# Designing a minibinder against a Flammeovirga TerB family protein

The target was a TerB family tellurite resistance protein from Flammeovirga.

Target sequence: MLFEKNEKKAVVKVVNDMMLSDGVIDVQEVVYLSLLKKKFKFDDKFIEESKKLTTSDSVSILKGMPDQKKEWVMKILFEMANVDNDFDANEKILLENIRVLIDYKG

Starting binder sequence: SEEEFERMSYKDILRALRDSGFSRSQLESIADSAAAEMGEPDPVSSFFARFKRLAVRMLAKVAALQQ

Structure prediction before any mutation:
């Protein structure tokens, strides 16, 4: 599945925002971004550019995607939040907010 | 061993990596190396296991460097 450049930036931004809301482990950002680098074939400069997007800009980009891409994003965010079935309350709220804001019905 | 680390919870693996004494930059390098060693993602694999698999490989590399 091929993502557009702006879509990749939006994914990186939303993932980063979700990890900051967790507040527990900077190392999880390292793990997730290394997998995204392999999948999207980007570098650290791209990550810094992605962080310059606002959350609102990123949500608007994700909302415009076809449902297949939205599903992929939601599965990744869910996987991040639900590792070992240890689902933090802040992550549950953020994940549901993201789902509604990007207009993904499941 | 990777088998032993795989039995740890994901959060415990992350805490061990955080507490390893390696800098974020060193952990980024270790993570990129470990991710490169993983094959192409299996389309039918659980996304669920992908984060943990990378973290397990990172911890194995950290443990090897500390011997």
């Amino acid at each position: 599945m091929l993502f557009e450049k702006n879509e990749k930036k939006a994914v990186v931004k939303v993932v980063n925002d979700m990890m900051l809301s967790d507040g527990v482990i900077d190392v999880q950002e390292v793990v997730y971004l290394s997998l995204l680098k392999k999948k999207f074939k980007f570098d650290d400069k791209f990550i810094e550019e992605s962080k310059k997007l606002t959350t609102s800009d990123s949500v608007s980009i994700l909302k415009g995607m076809p449902d297949q891409k939205k599903e992929w994003v939601m599965k990744i965010l869910f996987e991040m939040a639900n590792v070992d079935n240890d689902f933090d309350a802040n992550e549950k709220i953020l994940l549901e907010n993201i789902r509604v804001l990007i207009d993904y019905k499941g | 061993s990777e088998e032993e680390f795989e039995r740890m919870s994901y959060k415990d693996i992350l805490r061990a990596l955080r507490d390893s004494g390696f800098s974020r930059s060193q952990l980024e390098s270790i993570a990129d190396s470990a991710a490169a060693e993983m094959g192409e993602p299996d389309p039918v694999s659980s996304f669920f296991a992908r984060f943990k698999r990378l973290a397990v490989r990172m911890l194995a590399k950290v443990a090897a460097l500390q011997q």

Nothing was measured here: every structure and outcome came from computational prediction.

## Asp42Gly

Our first mutant, Asp42Gly, was predicted to bind better. In this binder loop, aspartate had made no lasting target contact, whereas glycine formed a backbone hydrogen bond with target Lys39. Nearby, binder Glu40 gained a salt bridge to target Lys41, suggesting that the loop had settled closer. This became the parent sequence.

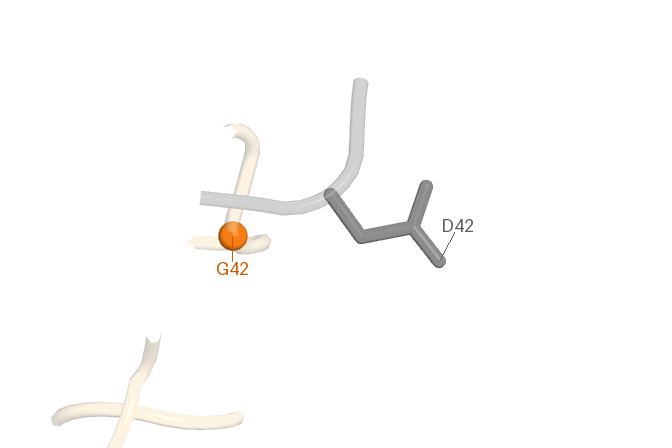
Asp42Gly, with the old side chain gray and the new orange; target residues, blue in these close-ups, are too distant to appear here. These views use one predicted model apiece and draw its polar contacts as dashes; the text counts only contacts that most of the models share.

## Tyr10His

Tyr10His, in helix 2, brought a predicted loss. Tyrosine had rested against target Val83 and Asp84. Histidine kept the Val83 contact and a backbone hydrogen bond to Asp84, but no longer packed against that aspartate. The smaller, more polar ring probably covered this patch less well.

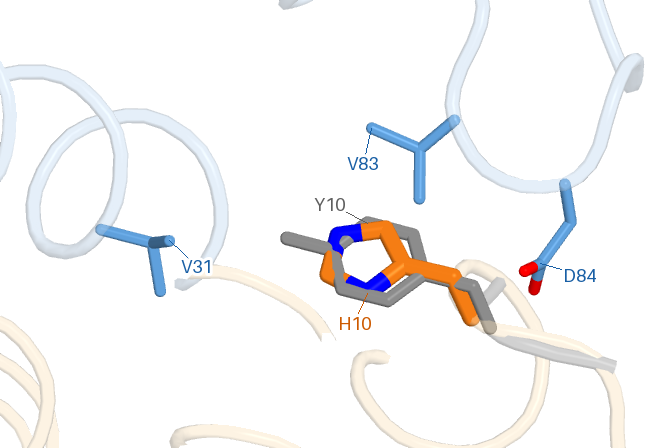
Tyr10His beside target Val31, Val83 and Asp84.

## Arg24Trp and Glu28Leu

With Arg24Trp and Glu28Leu in helix 3, the binder was predicted to bind far worse. Both new side chains still touched target Val30, but tryptophan could not reproduce arginine's salt bridge to target Glu29. The loop's hydrogen bond to target Lys39 also disappeared. We could not separate the two mutations' effects.

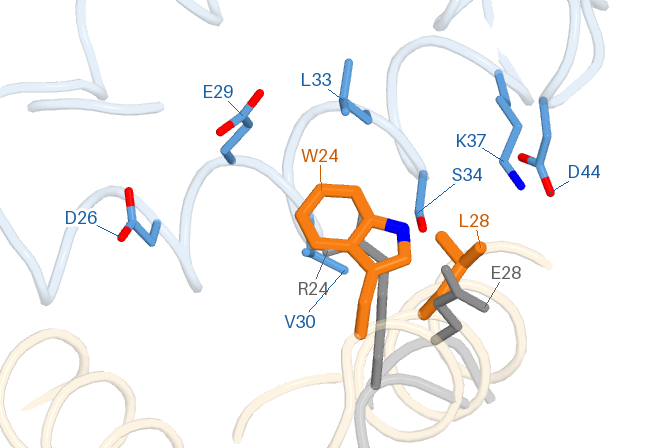
Arg24Trp and Glu28Leu near target Glu29, Val30 and Lys37.

## Leu17Tyr and Phe51Glu

Pairing Leu17Tyr with Phe51Glu gave a large predicted loss. Leu17, in helix 2, had contacted target Val27, and Phe51, in helix 4, target Val31. The mutant could not be placed reliably on the target. A charge against valine, or tyrosine's extra bulk, may have disrupted this hydrophobic surface.

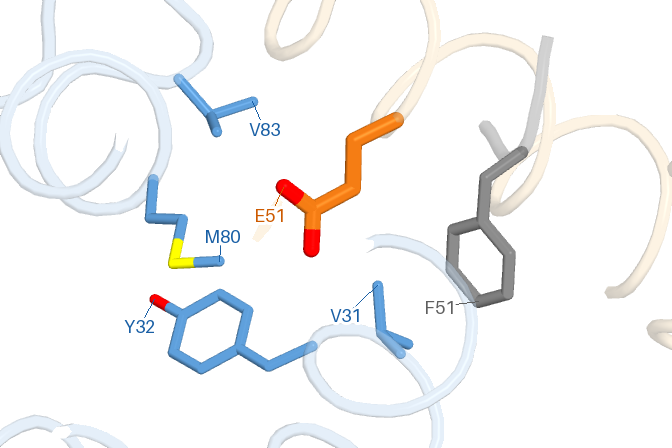
Phe51Glu, overlaid on the parent's pose, with target Val31, Tyr32, Met80 and Val83.

## Gly42Ala

Back in the loop, Gly42Ala was predicted to bind worse. Alanine made the same backbone hydrogen bond to target Lys39 as glycine, so the contacts did not explain the difference. The parent sequence kept its glycine.

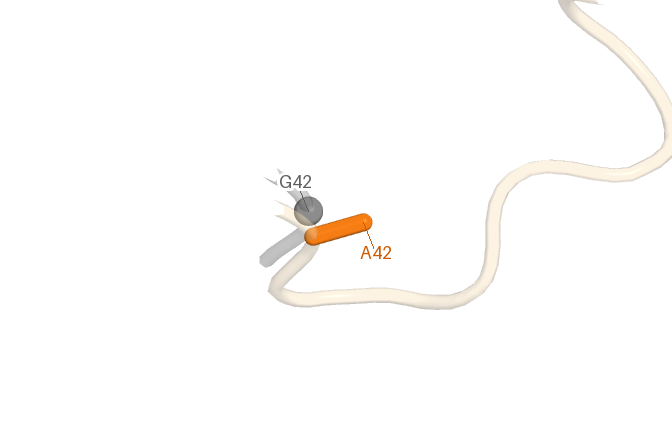
Gly42Ala, with no target residue near enough to draw.

## Leu27Gln

For Leu27Gln alone, the predicted loss was large. This helix 3 leucine had lain against target Val27, and with glutamine no dependable binding arrangement emerged. A polar amide is costly to bury, so the position probably needed a hydrophobic side chain.

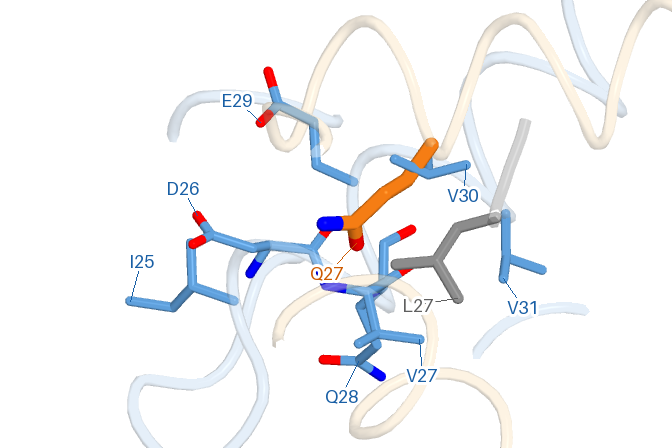
Leu27Gln, superimposed on the parent's pose, near target Val27, Val30 and Val31.

## Tyr10Glu, Phe47Tyr and Phe51Leu

The mutant combining Tyr10Glu, Phe47Tyr and Phe51Leu was predicted to bind worse. In helix 4, both replacements preserved their hydrophobic contacts, and Tyr47 added a hydrogen bond to the backbone of target Val31. Glu10, however, put a negative charge beside target Asp84. Repulsion was a plausible contributor, though this mutant did not isolate it.

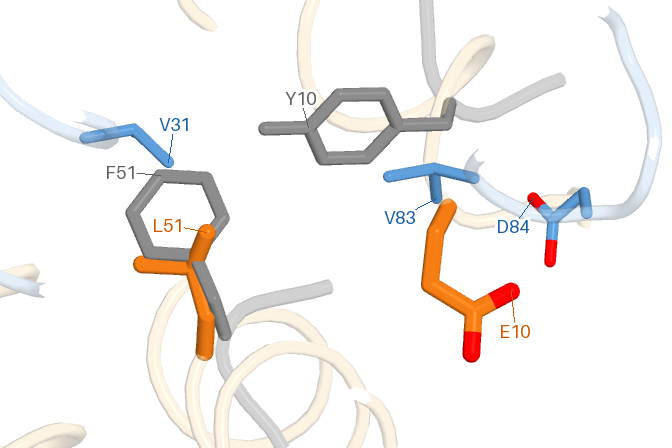
Tyr10Glu and Phe51Leu with target Val31, Val83 and Asp84.

## Tyr10Leu, Leu14Ile and Glu28Ile

Tyr10Leu, Leu14Ile and Glu28Ile together produced a large predicted loss, leaving the binder's placement uncertain. Leu14, in helix 2, had nestled among target Val24, Val27 and Gln28, while Glu28 had touched target Val30. Isoleucine branches close to the backbone and may have fitted poorly, but Tyr10's ring was gone too.

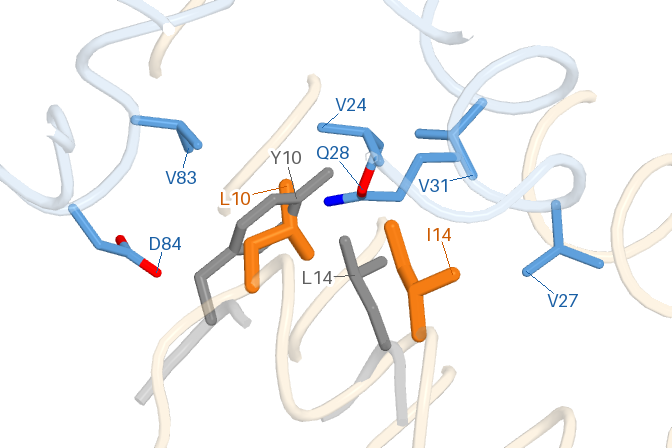
Leu14Ile and Tyr10Leu near target Val24, Val27, Gln28, Val83 and Asp84.

## Leu14Val, Glu28Arg and Phe47Tyr

Next, Leu14Val, Glu28Arg and Phe47Tyr were predicted to bind far worse, again without a trustworthy complex. Valine shortened the side chain facing target Val27, and arginine reversed the charge beside target Val30. Tyr47 had been accommodated against target Val31 and Leu35 earlier, so the other mutations seemed likelier causes.

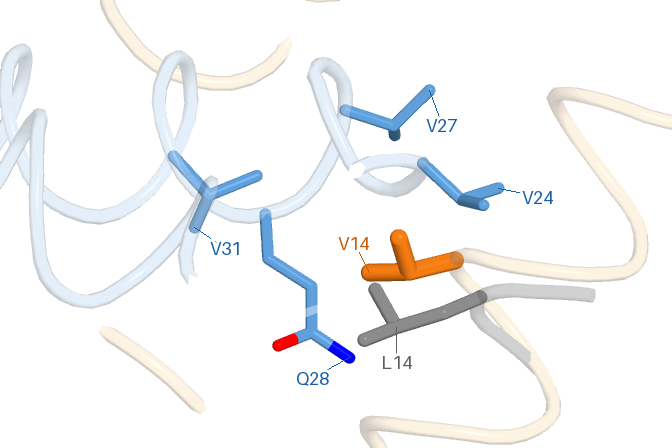
Leu14Val with target Val24, Val27, Gln28 and Val31.

## Arg24Lys and Pro41Gly

Arg24Lys with Pro41Gly yielded a predicted gain. Lysine stayed against target Val30 but gave up the salt bridge to target Glu29, which therefore seemed dispensable. In the loop, glycine brushed target Lys39, where proline had made no steady contact, and binder Tyr10 gained a hydrogen bond to target Gln28. Loop flexibility may have helped, though neither mutation was tested alone. Both entered the parent sequence.

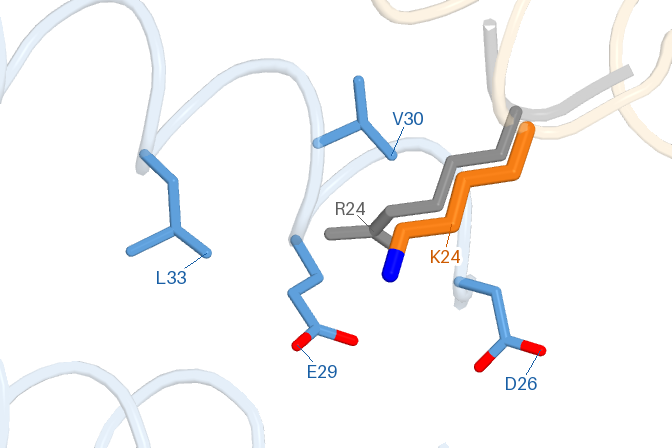
Arg24Lys near target Asp26, Glu29, Val30 and Leu33.

## Tyr10Phe

Removing one hydroxyl, through Tyr10Phe, led to a predicted loss. Phenylalanine retained the contact with target Val83 and the backbone bond to Asp84, but lost the hydrogen bond to target Gln28. Binder Lys11 also let go of target Asp86. The hydroxyl apparently helped position this part of helix 2.

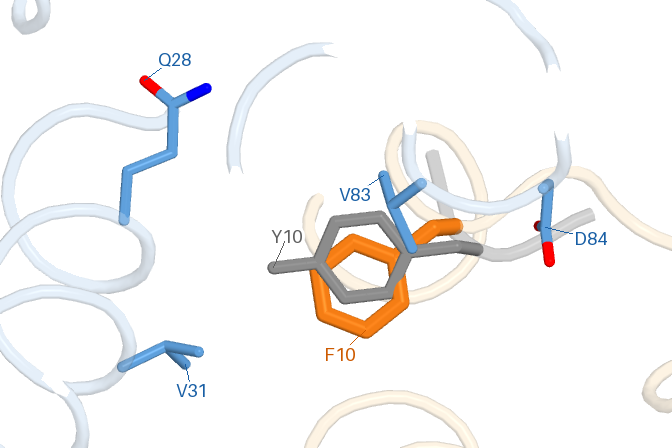
Tyr10Phe with target Gln28, Val31, Val83 and Asp84.

## Tyr10Thr and Lys11Ile

The Tyr10Thr and Lys11Ile mutant was predicted to bind far worse. Threonine hydrogen bonded to target Asp84 but lost the bond to Gln28. Lys11 had formed salt bridges with target Asp86, Asp88 and Glu91, whereas isoleucine merely leaned on target Gln28. Leaving that acidic cluster without a partner probably contributed.

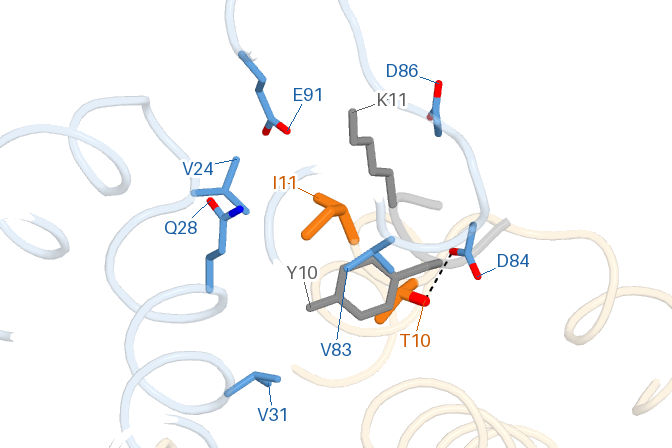
Tyr10Thr and Lys11Ile near target Gln28, Asp84, Asp86 and Glu91.

## Lys11Arg, Leu17Pro and Ala31Met

A large predicted loss followed Lys11Arg, Leu17Pro and Ala31Met, and no convincing complex formed. Arginine kept the charge facing the acidic cluster, but proline could have distorted helix 2 where leucine had met target Val27. In helix 3, methionine might have crowded target Val30, Val31 and Ser34, which alanine had only grazed.

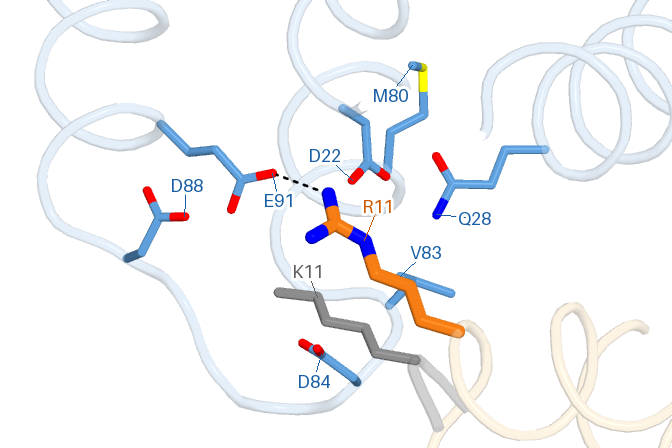
Lys11Arg near target Gln28, Asp84, Asp88 and Glu91.

## Lys11Val and Phe48Leu

Lys11Val plus Phe48Leu was predicted to bind far worse. Valine made no persistent contact in place of lysine's salt bridges. In helix 4, Phe48 had spanned target Val31, Tyr32, Leu35, Met80 and Val83, while leucine reached only Met80 and Val83. Lost charge pairing and thinner hydrophobic coverage could both have mattered.

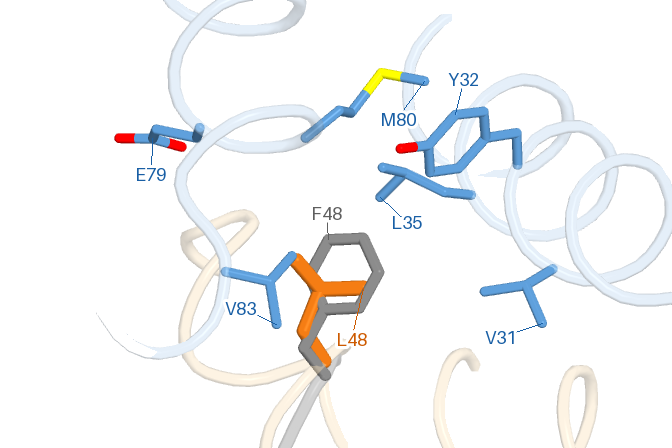
Phe48Leu with target Val31, Tyr32, Leu35, Met80 and Val83.

## Leu27Gln and Glu40Lys

Combining Leu27Gln with Glu40Lys resulted in a large predicted loss. Glutamine only skimmed target Val27 and Val30, and reversing the loop's charge removed its salt bridge to target Lys41. Because Leu27Gln alone had already given a large predicted loss, the cost of Glu40Lys remained unclear.

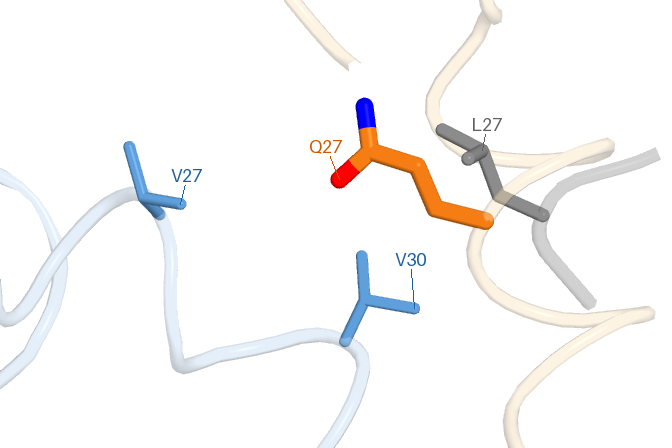
Leu27Gln beside target Val27 and Val30.

## Glu2Arg, Gly42Glu and Val44Ala

With Glu2Arg, Gly42Glu and Val44Ala, the binder was predicted to bind better. Position 2, in helix 1, made no stable contact before or after. Glu42 kept the backbone bond to target Lys39, so glycine was not required for it. Ala44, in helix 4, touched target Leu35 and Glu79 as valine had, while binder Ala31 and Asp32 gained backbone hydrogen bonds to target Ser34. A smaller residue 44 may have allowed closer seating, but no mutation could be credited individually. All were carried into the parent sequence.

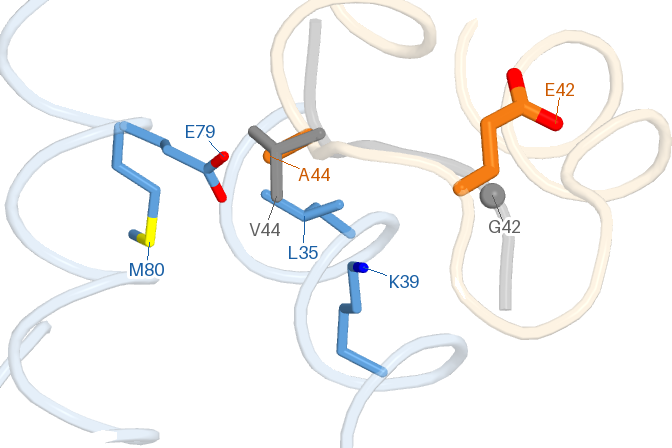
Val44Ala and Gly42Glu with target Leu35, Lys39, Glu79 and Met80.

## Lys11Arg and Leu27Met

For Lys11Arg with Leu27Met, the prediction was a large loss. Arginine paired with target Asp86 and Glu91 but missed Asp88. Methionine still met target Val27, yet binder Leu17 lost that contact, and the backbone bonds to target Ser34 vanished. Shape seemed to matter even with charge and hydrophobicity conserved.

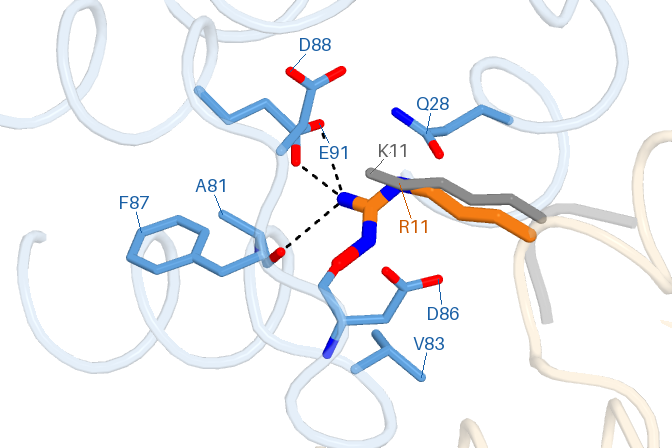
Lys11Arg near target Asp86, Asp88 and Glu91.

## Met38Leu and Ala44Leu

Met38Leu and Ala44Leu were together predicted to bind far worse. The loop methionine had lain along target Leu35, Lys38 and Lys39, which leucine scarcely reached. Leu44 added a contact with target Ile76, but the backbone bonds to target Ser34 were lost, perhaps because its bulk displaced the binder.

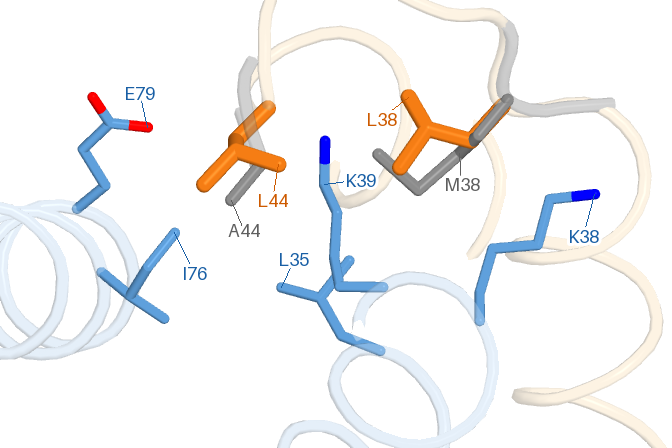
Ala44Leu and Met38Leu with target Leu35, Lys38, Lys39, Ile76 and Glu79.

## What the target asked of a binder

The best design carried Glu2Arg, Arg24Lys, Pro41Gly, Asp42Glu and Val44Ala, and was predicted to bind far better than the start, with a confidently modelled interface.

Final binder sequence: SREEFERMSYKDILRALRDSGFSKSQLESIADSAAAEMGEGEPASSFFARFKRLAVRMLAKVAALQQ

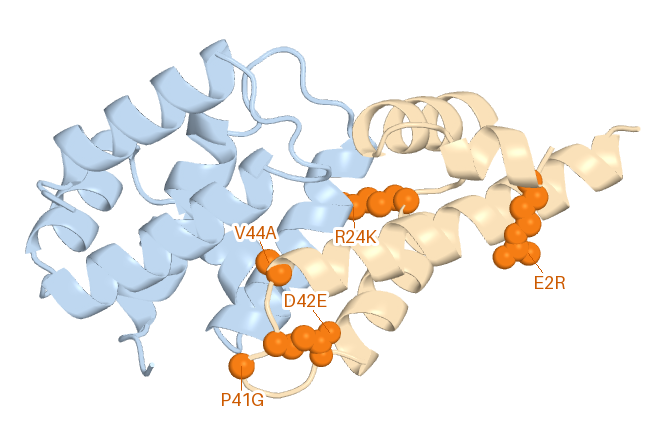
The final complex, with the target pale blue, the binder pale orange and side chains differing from the start as orange spheres.

The predictions favored a hydrophobic center: binder leucines 14, 17 and 27 against target Val27, and phenylalanines 47, 48 and 51 around target Val31, with Phe48 extending to Met80 and Val83. Single mutations supported leucine at 27 and tyrosine at 10, whose ring met target Val83 and whose hydroxyl reached Gln28. Most other preferences rested on combined mutations.

Around that center, the favored design matched charges. Binder Lys11 faced target Asp86, Asp88 and Glu91, binder Lys52 paired with target Asp84, and binder Asp32 and Glu40 met target Lys37 and Lys41. It also had a long methionine at 38, a loop backbone reaching target Lys39, and small alanines at 31 and 44.

The predictions argued against polar or smaller side chains in the hydrophobic center, replacing Tyr10 or Lys11, an acid beside target Asp84, proline within helix 2, and added bulk at binder positions 31 and 44.